# Mutating a minibinder against a Telmatospirillum ABC transporter

The target is an ABC transporter from Telmatospirillum, or possibly one domain of it.

Target sequence: MISRSMFLRSVFAFLVALTLGTADGHAQTDENARKFIGALAQRAISTVADHQLTQIDRDEQFRKLFVSSFDIPEIGRFVLARYWRVATPDQQQEFLSLFEDITVLTWAKRFQDYNGESLETLSATKDGDRNWSVDSHILRNQGPPIPVQWRLKEGDNGSFRIVDIIVEGVSMAITYRSDYASAMQTNGGKIDGLLSIMRTKLDQLKAAG

Starting binder: QIESPFFFDYAPYLIFLLIAGGDGGGDDLFAIAARILSALEREVEAEEDDDDDDDDEREEREQRKRLIRVLKRLRRRLS

Modelled complex:
Amino acid sequence: MISRSMFLRSVFAFLVALTLGTADGHAQTDENARKFIGALAQRAISTVADHQLTQIDRDEQFRKLFVSSFDIPEIGRFVLARYWRVATPDQQQEFLSLFEDITVLTWAKRFQDYNGESLETLSATKDGDRNWSVDSHILRNQGPPIPVQWRLKEGDNGSFRIVDIIVEGVSMAITYRSDYASAMQTNGGKIDGLLSIMRTKLDQLKAAG
Amino acid sequence: QIESPFFFDYAPYLIFLLIAGGDGGGDDLFAIAARILSALEREVEAEEDDDDDDDDEREEREQRKRLIRVLKRLRRRLS
Repeated sequence: MISRSMFLRSVFAFLVALTLGTADGHAQTDENARKFIGALAQRAISTVADHQLTQIDRDEQFRKLFVSSFDIPEIGRFVLARYWRVATPDQQQEFLSLFEDITVLTWAKRFQDYNGESLETLSATKDGDRNWSVDSHILRNQGPPIPVQWRLKEGDNGSFRIVDIIVEGVSMAITYRSDYASAMQTNGGKIDGLLSIMRTKLDQLKAAG
Repeated sequence: QIESPFFFDYAPYLIFLLIAGGDGGGDDLFAIAARILSALEREVEAEEDDDDDDDDEREEREQRKRLIRVLKRLRRRLS
């Protein structure tokens, strides 16, 4: 019996090949942006579905994938926003380390709820000098497709990193920034208070795992 | 949890909630969305517009209002 995960790997690979074949009017960088998102989706699902791995091994593989695909330092600086400039270098370093660890563990746990959805990449649009948006649909067994837009930054060597995900017009990065601003205000604008809460959260995430 | 002073624990969960919305995931998704919606509405009601707010603060308020509208739509579809 073929598992849902093995079936989905085949579907994703087929869909990626189809979109590449239909993009003959686009620049080569258009195709590369779409390929990046398609390959990421395939790898994320493969990581979750690999029941040969222990949970610790799946978490580590997911971390490597997440860190290589998302520009976590850029997202973290965006998230801390106006408070970044008042943080000391040591506070900035600890914030980024905690932000990475918390984000990776939280996303890994939520991605375990994945249940057969597939990703269909549609178009890529250049949105500034080194900024790209990739439109996609999440396809479900029931219900209409869900539009998801990926915001990418292109590096000097042509690599891509994700800096935002937008679902139903709601930005992930701005949502994080709003949450962190609320936490800062609850702690009287003190970065050490935020870092203390983040350390506790990370300990809780590790204990649950 | 939702009662934590931090919602950022739920940011990726909110994305997966939006993806799952309306497909008959039923009572668990509805209960989670309702808790998130209640907390966001309390935050928005406690906020005051401030003439000194910068562009980031305004953008964050607009995103919270957008998220509230999306979650209310999801709640109607699940109820």

Every structure and binding outcome here comes from computed models of the complex, with nothing measured in the lab.

## 1. Y to R at position 10, Q to N at position 63

The binder's Y10, in helix 1, has no steady target contact. Its Q63, in helix 3, hydrogen-bonds to the backbone of target S171 and rests against I174. If both mutations go ahead, the starting design is predicted to be far outperformed.

R10 forms a salt bridge with target D179. N63 keeps the old contacts, settles against S171 and adds a hydrogen bond to target T175. Either the new charge pair or the shorter amide's fit could explain the gain. This variant becomes the parent, the design on which further mutations are made.

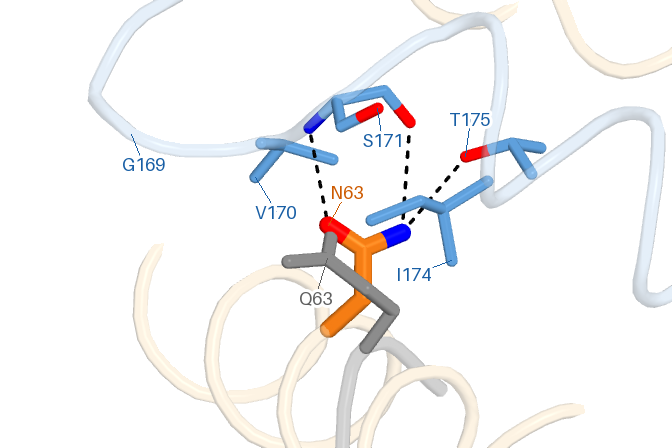
Q to N at position 63, with the old side chain gray, the new one orange, and target residues including S171, I174 and T175 blue. Here and below, any dashes link polar atoms that lie close in one sampled model; the text goes by what most predictions agree on, which may be fewer bonds.

## 2. L to A at position 37, E to A at position 60

Binder L37, in helix 2, makes no steady contact with the target. E60, in helix 3, lies against target I174, R177 and S178 and pairs with the charge of R177. The variant's predicted affinity is lower than the parent's.

A60 hardly reaches those residues. Lost packing is a plausible cause, though A37 might also weaken the binder's own fold. The parent stays.

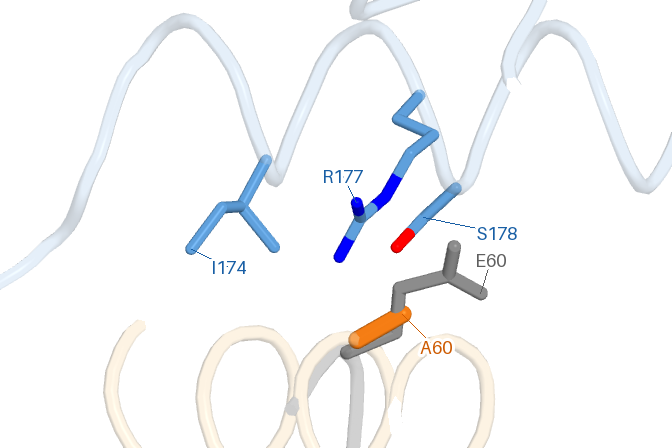
E to A at position 60, beside target I174, R177 and S178.

## 3. R to Q at position 66

In helix 3, binder R66 hydrogen-bonds to the backbone of target G169. The modelled complex holds together about as tightly with this variant as with the parent.

Q66 bonds instead to the backbone of target E168 and leans on G169 and V170. One grip on this loop apparently substitutes for another, and the mutation is not kept.

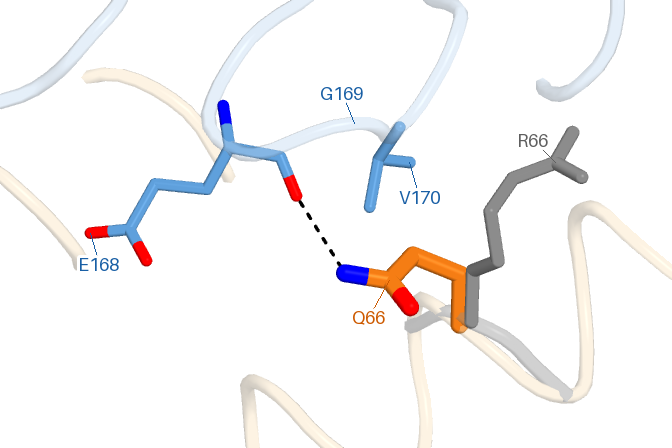
R to Q at position 66, beside target E168, G169 and V170.

## 4. F to L at position 7, R to I at position 73

F7, in the binder's N-terminal loop, touches target I197, while R73 in helix 3 forms a salt bridge with target E168. If the binder takes on both mutations, its engagement is expected to be preserved.

L7 makes a backbone hydrogen bond with target K201, and I73 has no steady partner. The E168 salt bridge seems dispensable, unless the new bond offsets its loss. Neither mutation is carried forward.

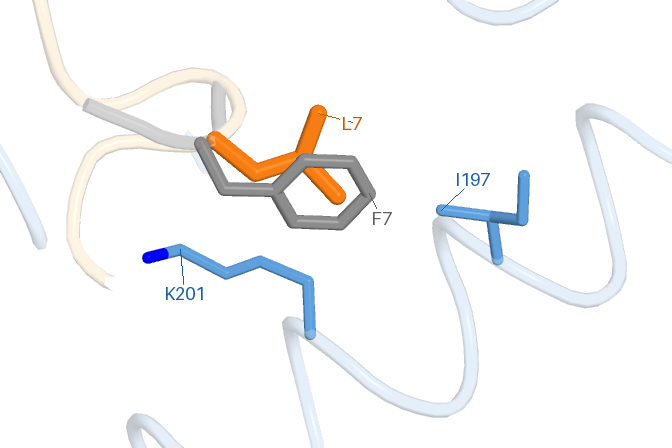
F to L at position 7, with target I197 and K201.

## 5. V to K at position 70

Binder V70, in helix 3, sits against target E168. Compared with the parent, lysine here is predicted to reduce affinity.

K70 forms a salt bridge with E168 while binder R73 loses its own, so the charge pair merely changes hands. Crowding of positive charges may contribute, but the contacts alone do not explain the decline. V70 stays.

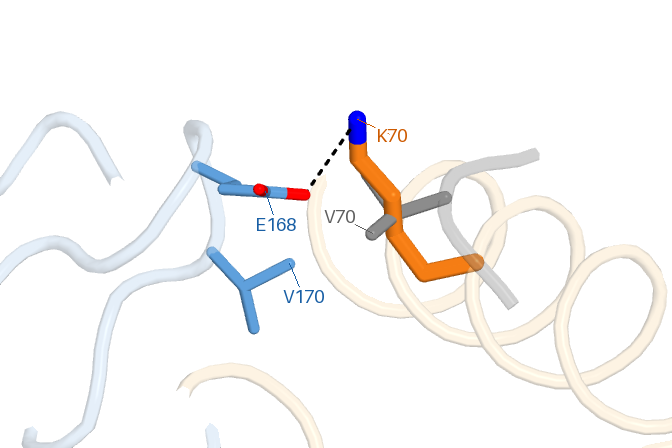
V to K at position 70, with target E168 and V170.

## 6. F to Q at position 8, L to Q at position 67

The binder's loop residue F8 nestles among target Y180, I197, M198 and K201, and L67 in helix 3 touches target V170. With these mutations, predicted binding is essentially unaffected.

Q8 only grazes target D179, while Q67 keeps V170 and adds a hydrogen bond to target T175. That bond may compensate for the lost aromatic packing, or F8 may matter less than its contacts suggest. The parent is retained.

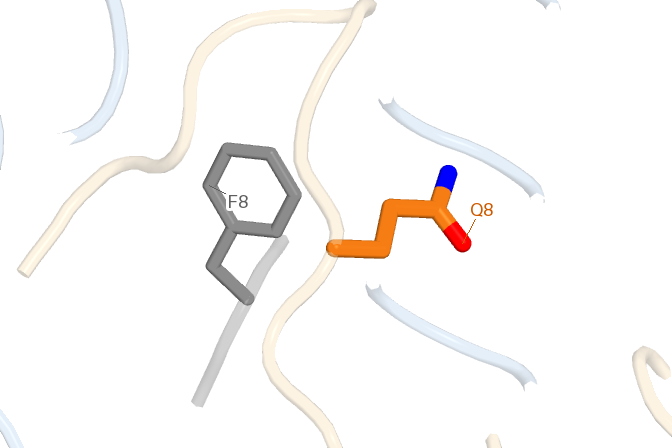
F to Q at position 8, with the old binder laid onto the new pose and no target residue near enough to draw.

## 7. F to V at position 8, V to R at position 70

This variant again replaces binder F8, with its contacts around target Y180 and I197, along with V70, the neighbor of target E168. If both mutations go ahead, the parent is predicted to be matched as a binder.

V8 retains Y180 and makes a backbone hydrogen bond with it. R70 lies along E168 and bonds to its backbone, while binder R73 keeps its salt bridge. A positive charge at position 70 thus seems tolerable, at least in this pairing. Neither mutation is kept.

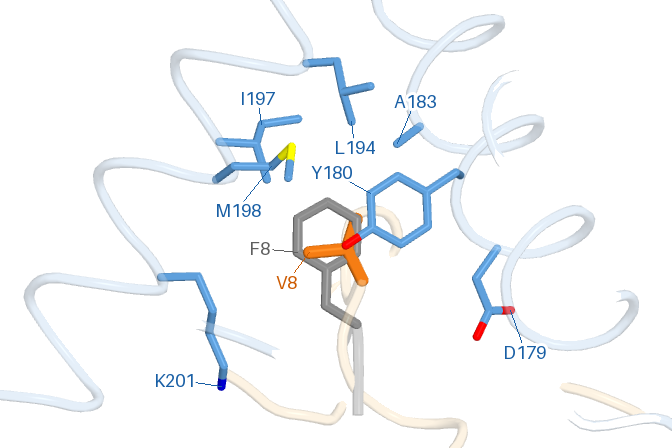
F to V at position 8, with target residues including Y180, I197, M198 and K201.

## 8. E to Q at positions 57 and 59

In binder helix 3, E57 forms a salt bridge with target R82. E59 forms one with target R177 and also touches I174. The variant's computed affinity is about the same as the parent's.

Q57 has no steady contact, while Q59 holds R177 through a hydrogen bond. These charge pairs may be worth little, as is common where water competes for them. The parent stands.

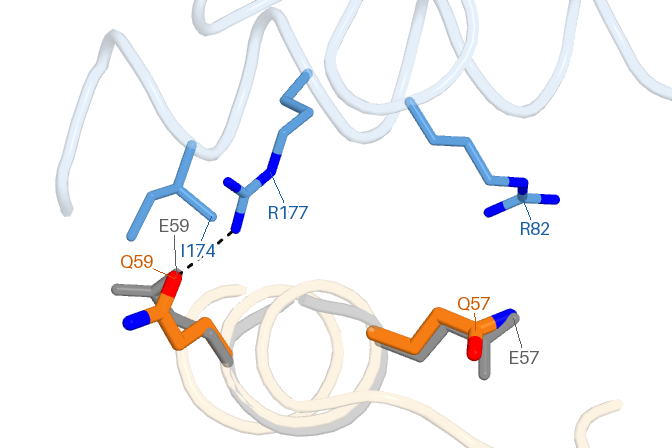
E to Q at positions 57 and 59, with target R82, I174 and R177.

## 9. E to N at position 57, R to Q at position 66

Binder E57 pairs with target R82, and R66 bonds to the backbone of target G169. In the modelled complex, this variant binds about as tightly as the parent.

N57 lets go of R82, and Q66 again finds the backbone of target E168. This is further evidence that the R82 salt bridge is optional. Both mutations are set aside.

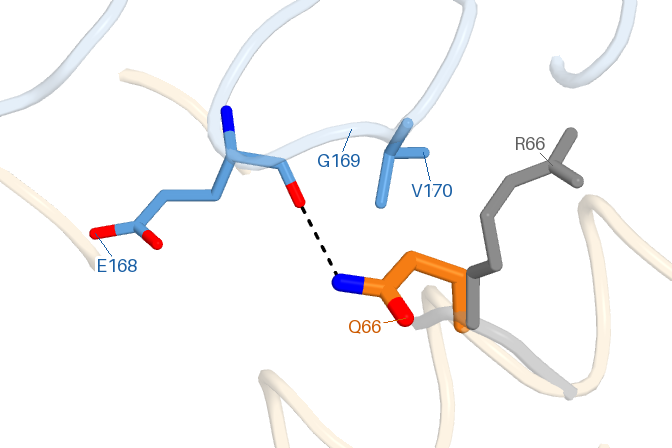
R to Q at position 66, with target E168, G169 and V170.

## 10. E to M at position 60

Binder E60 offers both a salt bridge to target R177 and packing against I174, R177 and S178. If the binder takes on methionine, its engagement is expected to be preserved.

M60 keeps the packing without the charge, and binder E59 also loses its bridge to R177. Set beside the alanine in variant 2, this suggests that reach matters more than charge here, although that variant also changed position 37. E60 stays.

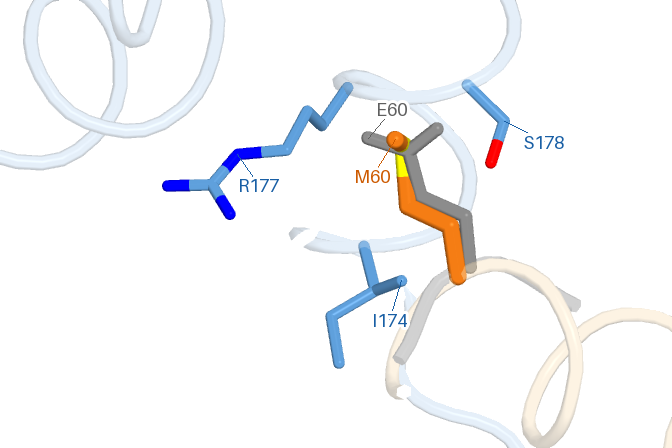
E to M at position 60, with target I174, R177 and S178.

## 11. A to F at position 11

The small A11, in binder helix 1, touches target M172, T175 and Y176. Compared with the parent, phenylalanine is predicted to enhance affinity greatly.

The ring keeps M172 and T175 and reaches target W107, I165, V167, V170 and S171. It likely fills a largely hydrophobic pocket that a methyl group leaves mostly empty. Nearby, binder P5 gains a backbone hydrogen bond with target K201, Y13 bonds to target R110, and D9 switches its salt bridge from K201 to R110. This variant becomes the parent.

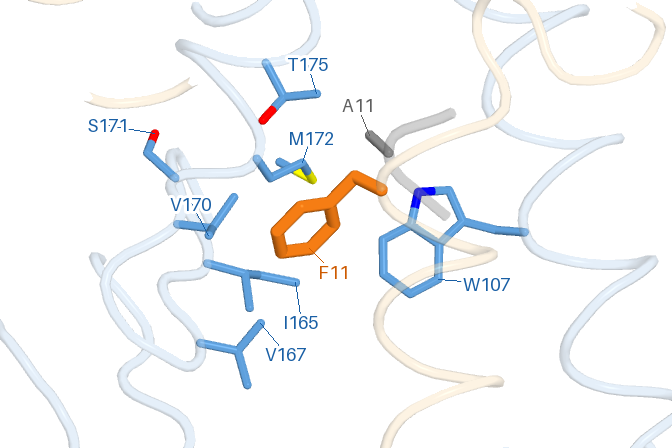
A to F at position 11, with target residues including W107, I165, V167 and M172.

## 12. F to Q at position 7, D to A at position 9

Binder F7 now touches target D179 and A183 and makes a backbone hydrogen bond with K201. D9, in the same loop, contacts target T106 and pairs with R110. With these mutations, predicted binding improves.

Q7 keeps the backbone bond, A9 keeps T106, and binder S4 adds another backbone bond with K201. The loop may lie more comfortably along the target despite losing a salt bridge, though neither mutation can be credited alone. Both join the parent.

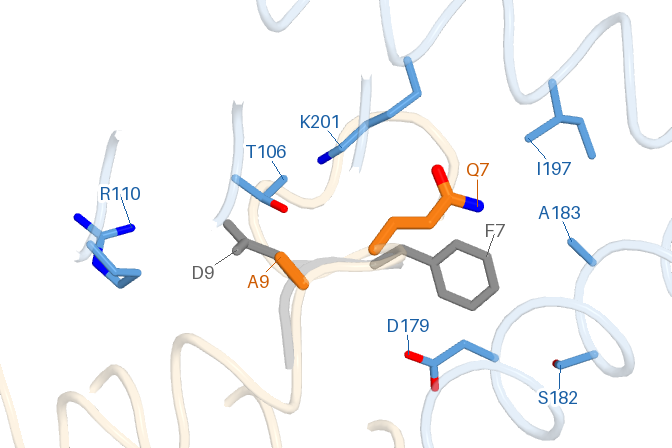
F to Q at position 7 and D to A at position 9, with target residues including T106, R110 and K201.

## 13. F to Y at position 11, Y to F at position 13

Binder F11 occupies the pocket around target W107 and M172, while Y13 lies against target R110 and hydrogen-bonds to it. If both mutations go ahead, the parent is predicted to be much the better binder.

The pose shifts. Y11 has no steady contact, F13 moves to target T106 and W107, and the loop's backbone bonds with K201 vanish. The pocket may resist burying a hydroxyl, but losing the R110 hydrogen bond could also contribute. The parent stays.

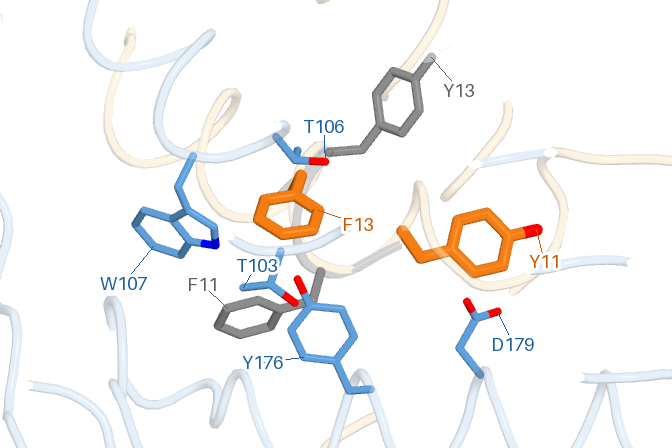
F to Y at position 11 and Y to F at position 13, with the old binder laid onto the new pose and target residues including T106, W107 and Y176.

## 14. I to V at position 19, R to Q at position 66

I19, in binder helix 1, touches target E117, I138 and I146, and R66 holds target G169. The variant's predicted affinity is level with the parent's.

V19 reaches the same residues despite being a carbon smaller, and Q66 repeats its switch to the backbone of target E168. Both changes appear to leave the fit intact, and neither is kept.

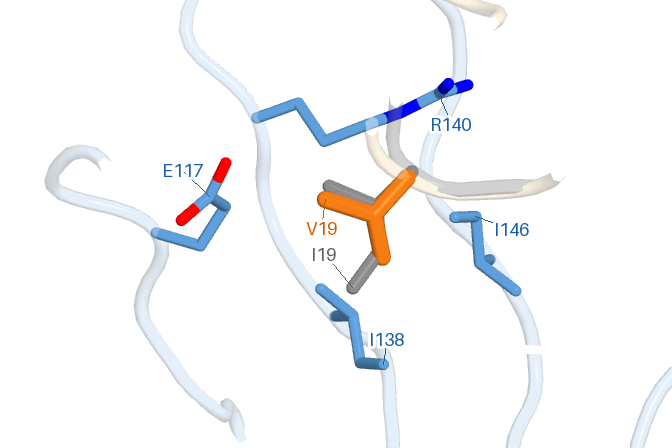
I to V at position 19, with target E117, I138, R140 and I146.

## 15. F to W at position 6, L to E at position 14

The binder's loop residue F6 only brushes target K201, while L14 in helix 1 rests on target V170. The modelled complex holds together far less tightly than the parent's.

W6 reaches target Y180, A183 and I197, but the pose shifts and the backbone bonds with K201 are lost. E14 leaves V170, and binder R10 ends up near the similarly charged K201. A charge facing hydrophobic V170 could be responsible, as could a bulky tryptophan displacing the loop. Both mutations are dropped.

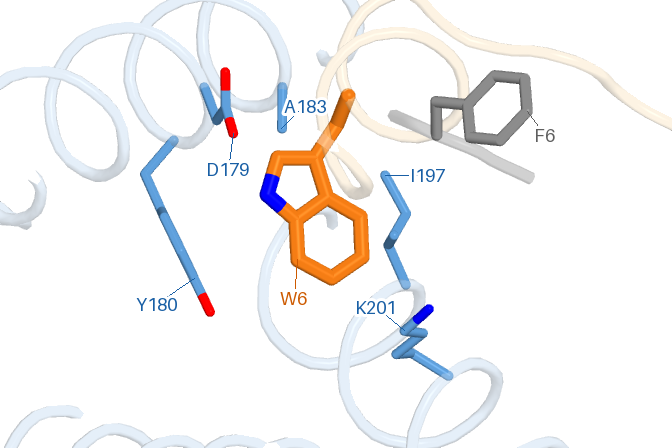
F to W at position 6, with the old binder laid onto the new pose and target residues including Y180, A183 and I197.

## 16. A to L at position 9, E to D at position 59

Binder A9 touches target T106, and E59 contacts target I174 and pairs with R177. If the binder takes on both mutations, its engagement is expected to be severely impaired.

L9 contacts both T106 and target K201, and binder S4 and P5 lose their backbone bonds with K201. The shorter D59 loses the salt bridge and scarcely reaches I174. Since variant 8 tolerates glutamine at position 59, leucine crowding the loop is the likelier cause, though it is not tested alone. The parent stands.

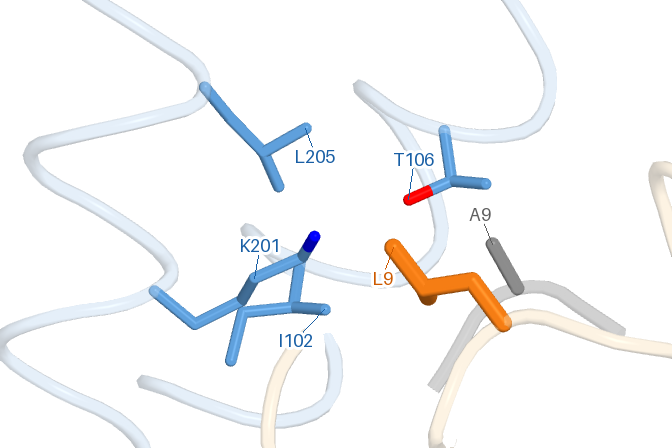
A to L at position 9, with target I102, T106, K201 and L205.

## 17. L to A at position 18

L18, in binder helix 1, lies against target I146, V167 and E168 and makes a backbone hydrogen bond with R140. Compared with the parent, alanine is predicted to reduce affinity.

A18 keeps I146 and the backbone bond but no longer reaches V167 or E168. The smaller contact surface probably accounts for the decline, and L18 stays.

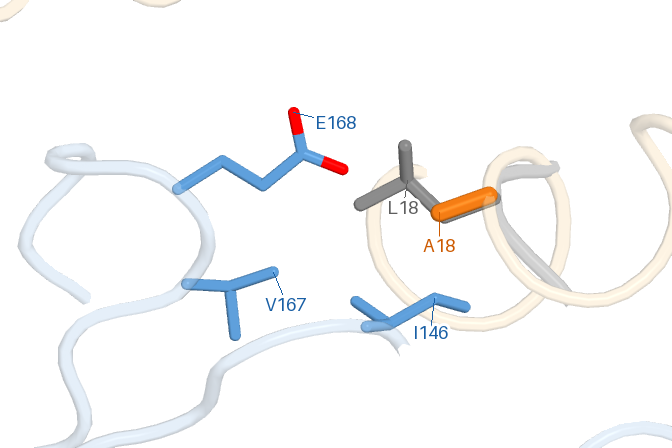
L to A at position 18, with target I146, V167 and E168.

## What this target wants from a binder

The best design is variant 12, predicted to bind far better than the start, with a confidently modelled interface. It carries F to Q at position 7, D to A at 9, Y to R at 10, A to F at 11 and Q to N at 63.

Final binder: QIESPFQFARFPYLIFLLIAGGDGGGDDLFAIAARILSALEREVEAEEDDDDDDDDEREERENRKRLIRVLKRLRRRLS

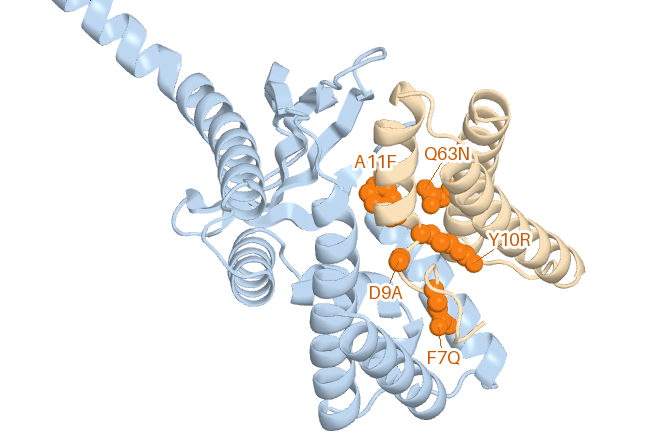
The whole final complex, with the target pale blue, the binder pale orange and side chains that differ from the start as orange spheres.

The predictions most clearly favor a hydrophobic face on binder helix 1. Phenylalanine at position 11 fills the pocket lined by target W107, I165, V167 and M172, and leucine at 18 covers target I146 and V167. Paired mutations also support keeping binder Y13 and L14, while position 19 accepts isoleucine or valine.

Around that core, the models favor a binder loop whose backbone can bond with target K201, with glutamine at 7 and a small residue at 9. They also favor the combination of R10, facing target D179, and N63, bonding to target S171 and T175. Position 60 appears to need a side chain long enough to pack, charged or not, and the salt bridges from binder positions 57, 59 and 73 seem replaceable.

The predictions argue against alanine at 18 and lysine at 70. Less certainly, because each comes with a second mutation, they also warn against a hydroxyl on the ring at 11, a negative charge at 14, shortened side chains at 59 or 60, and added bulk at 6 or 9.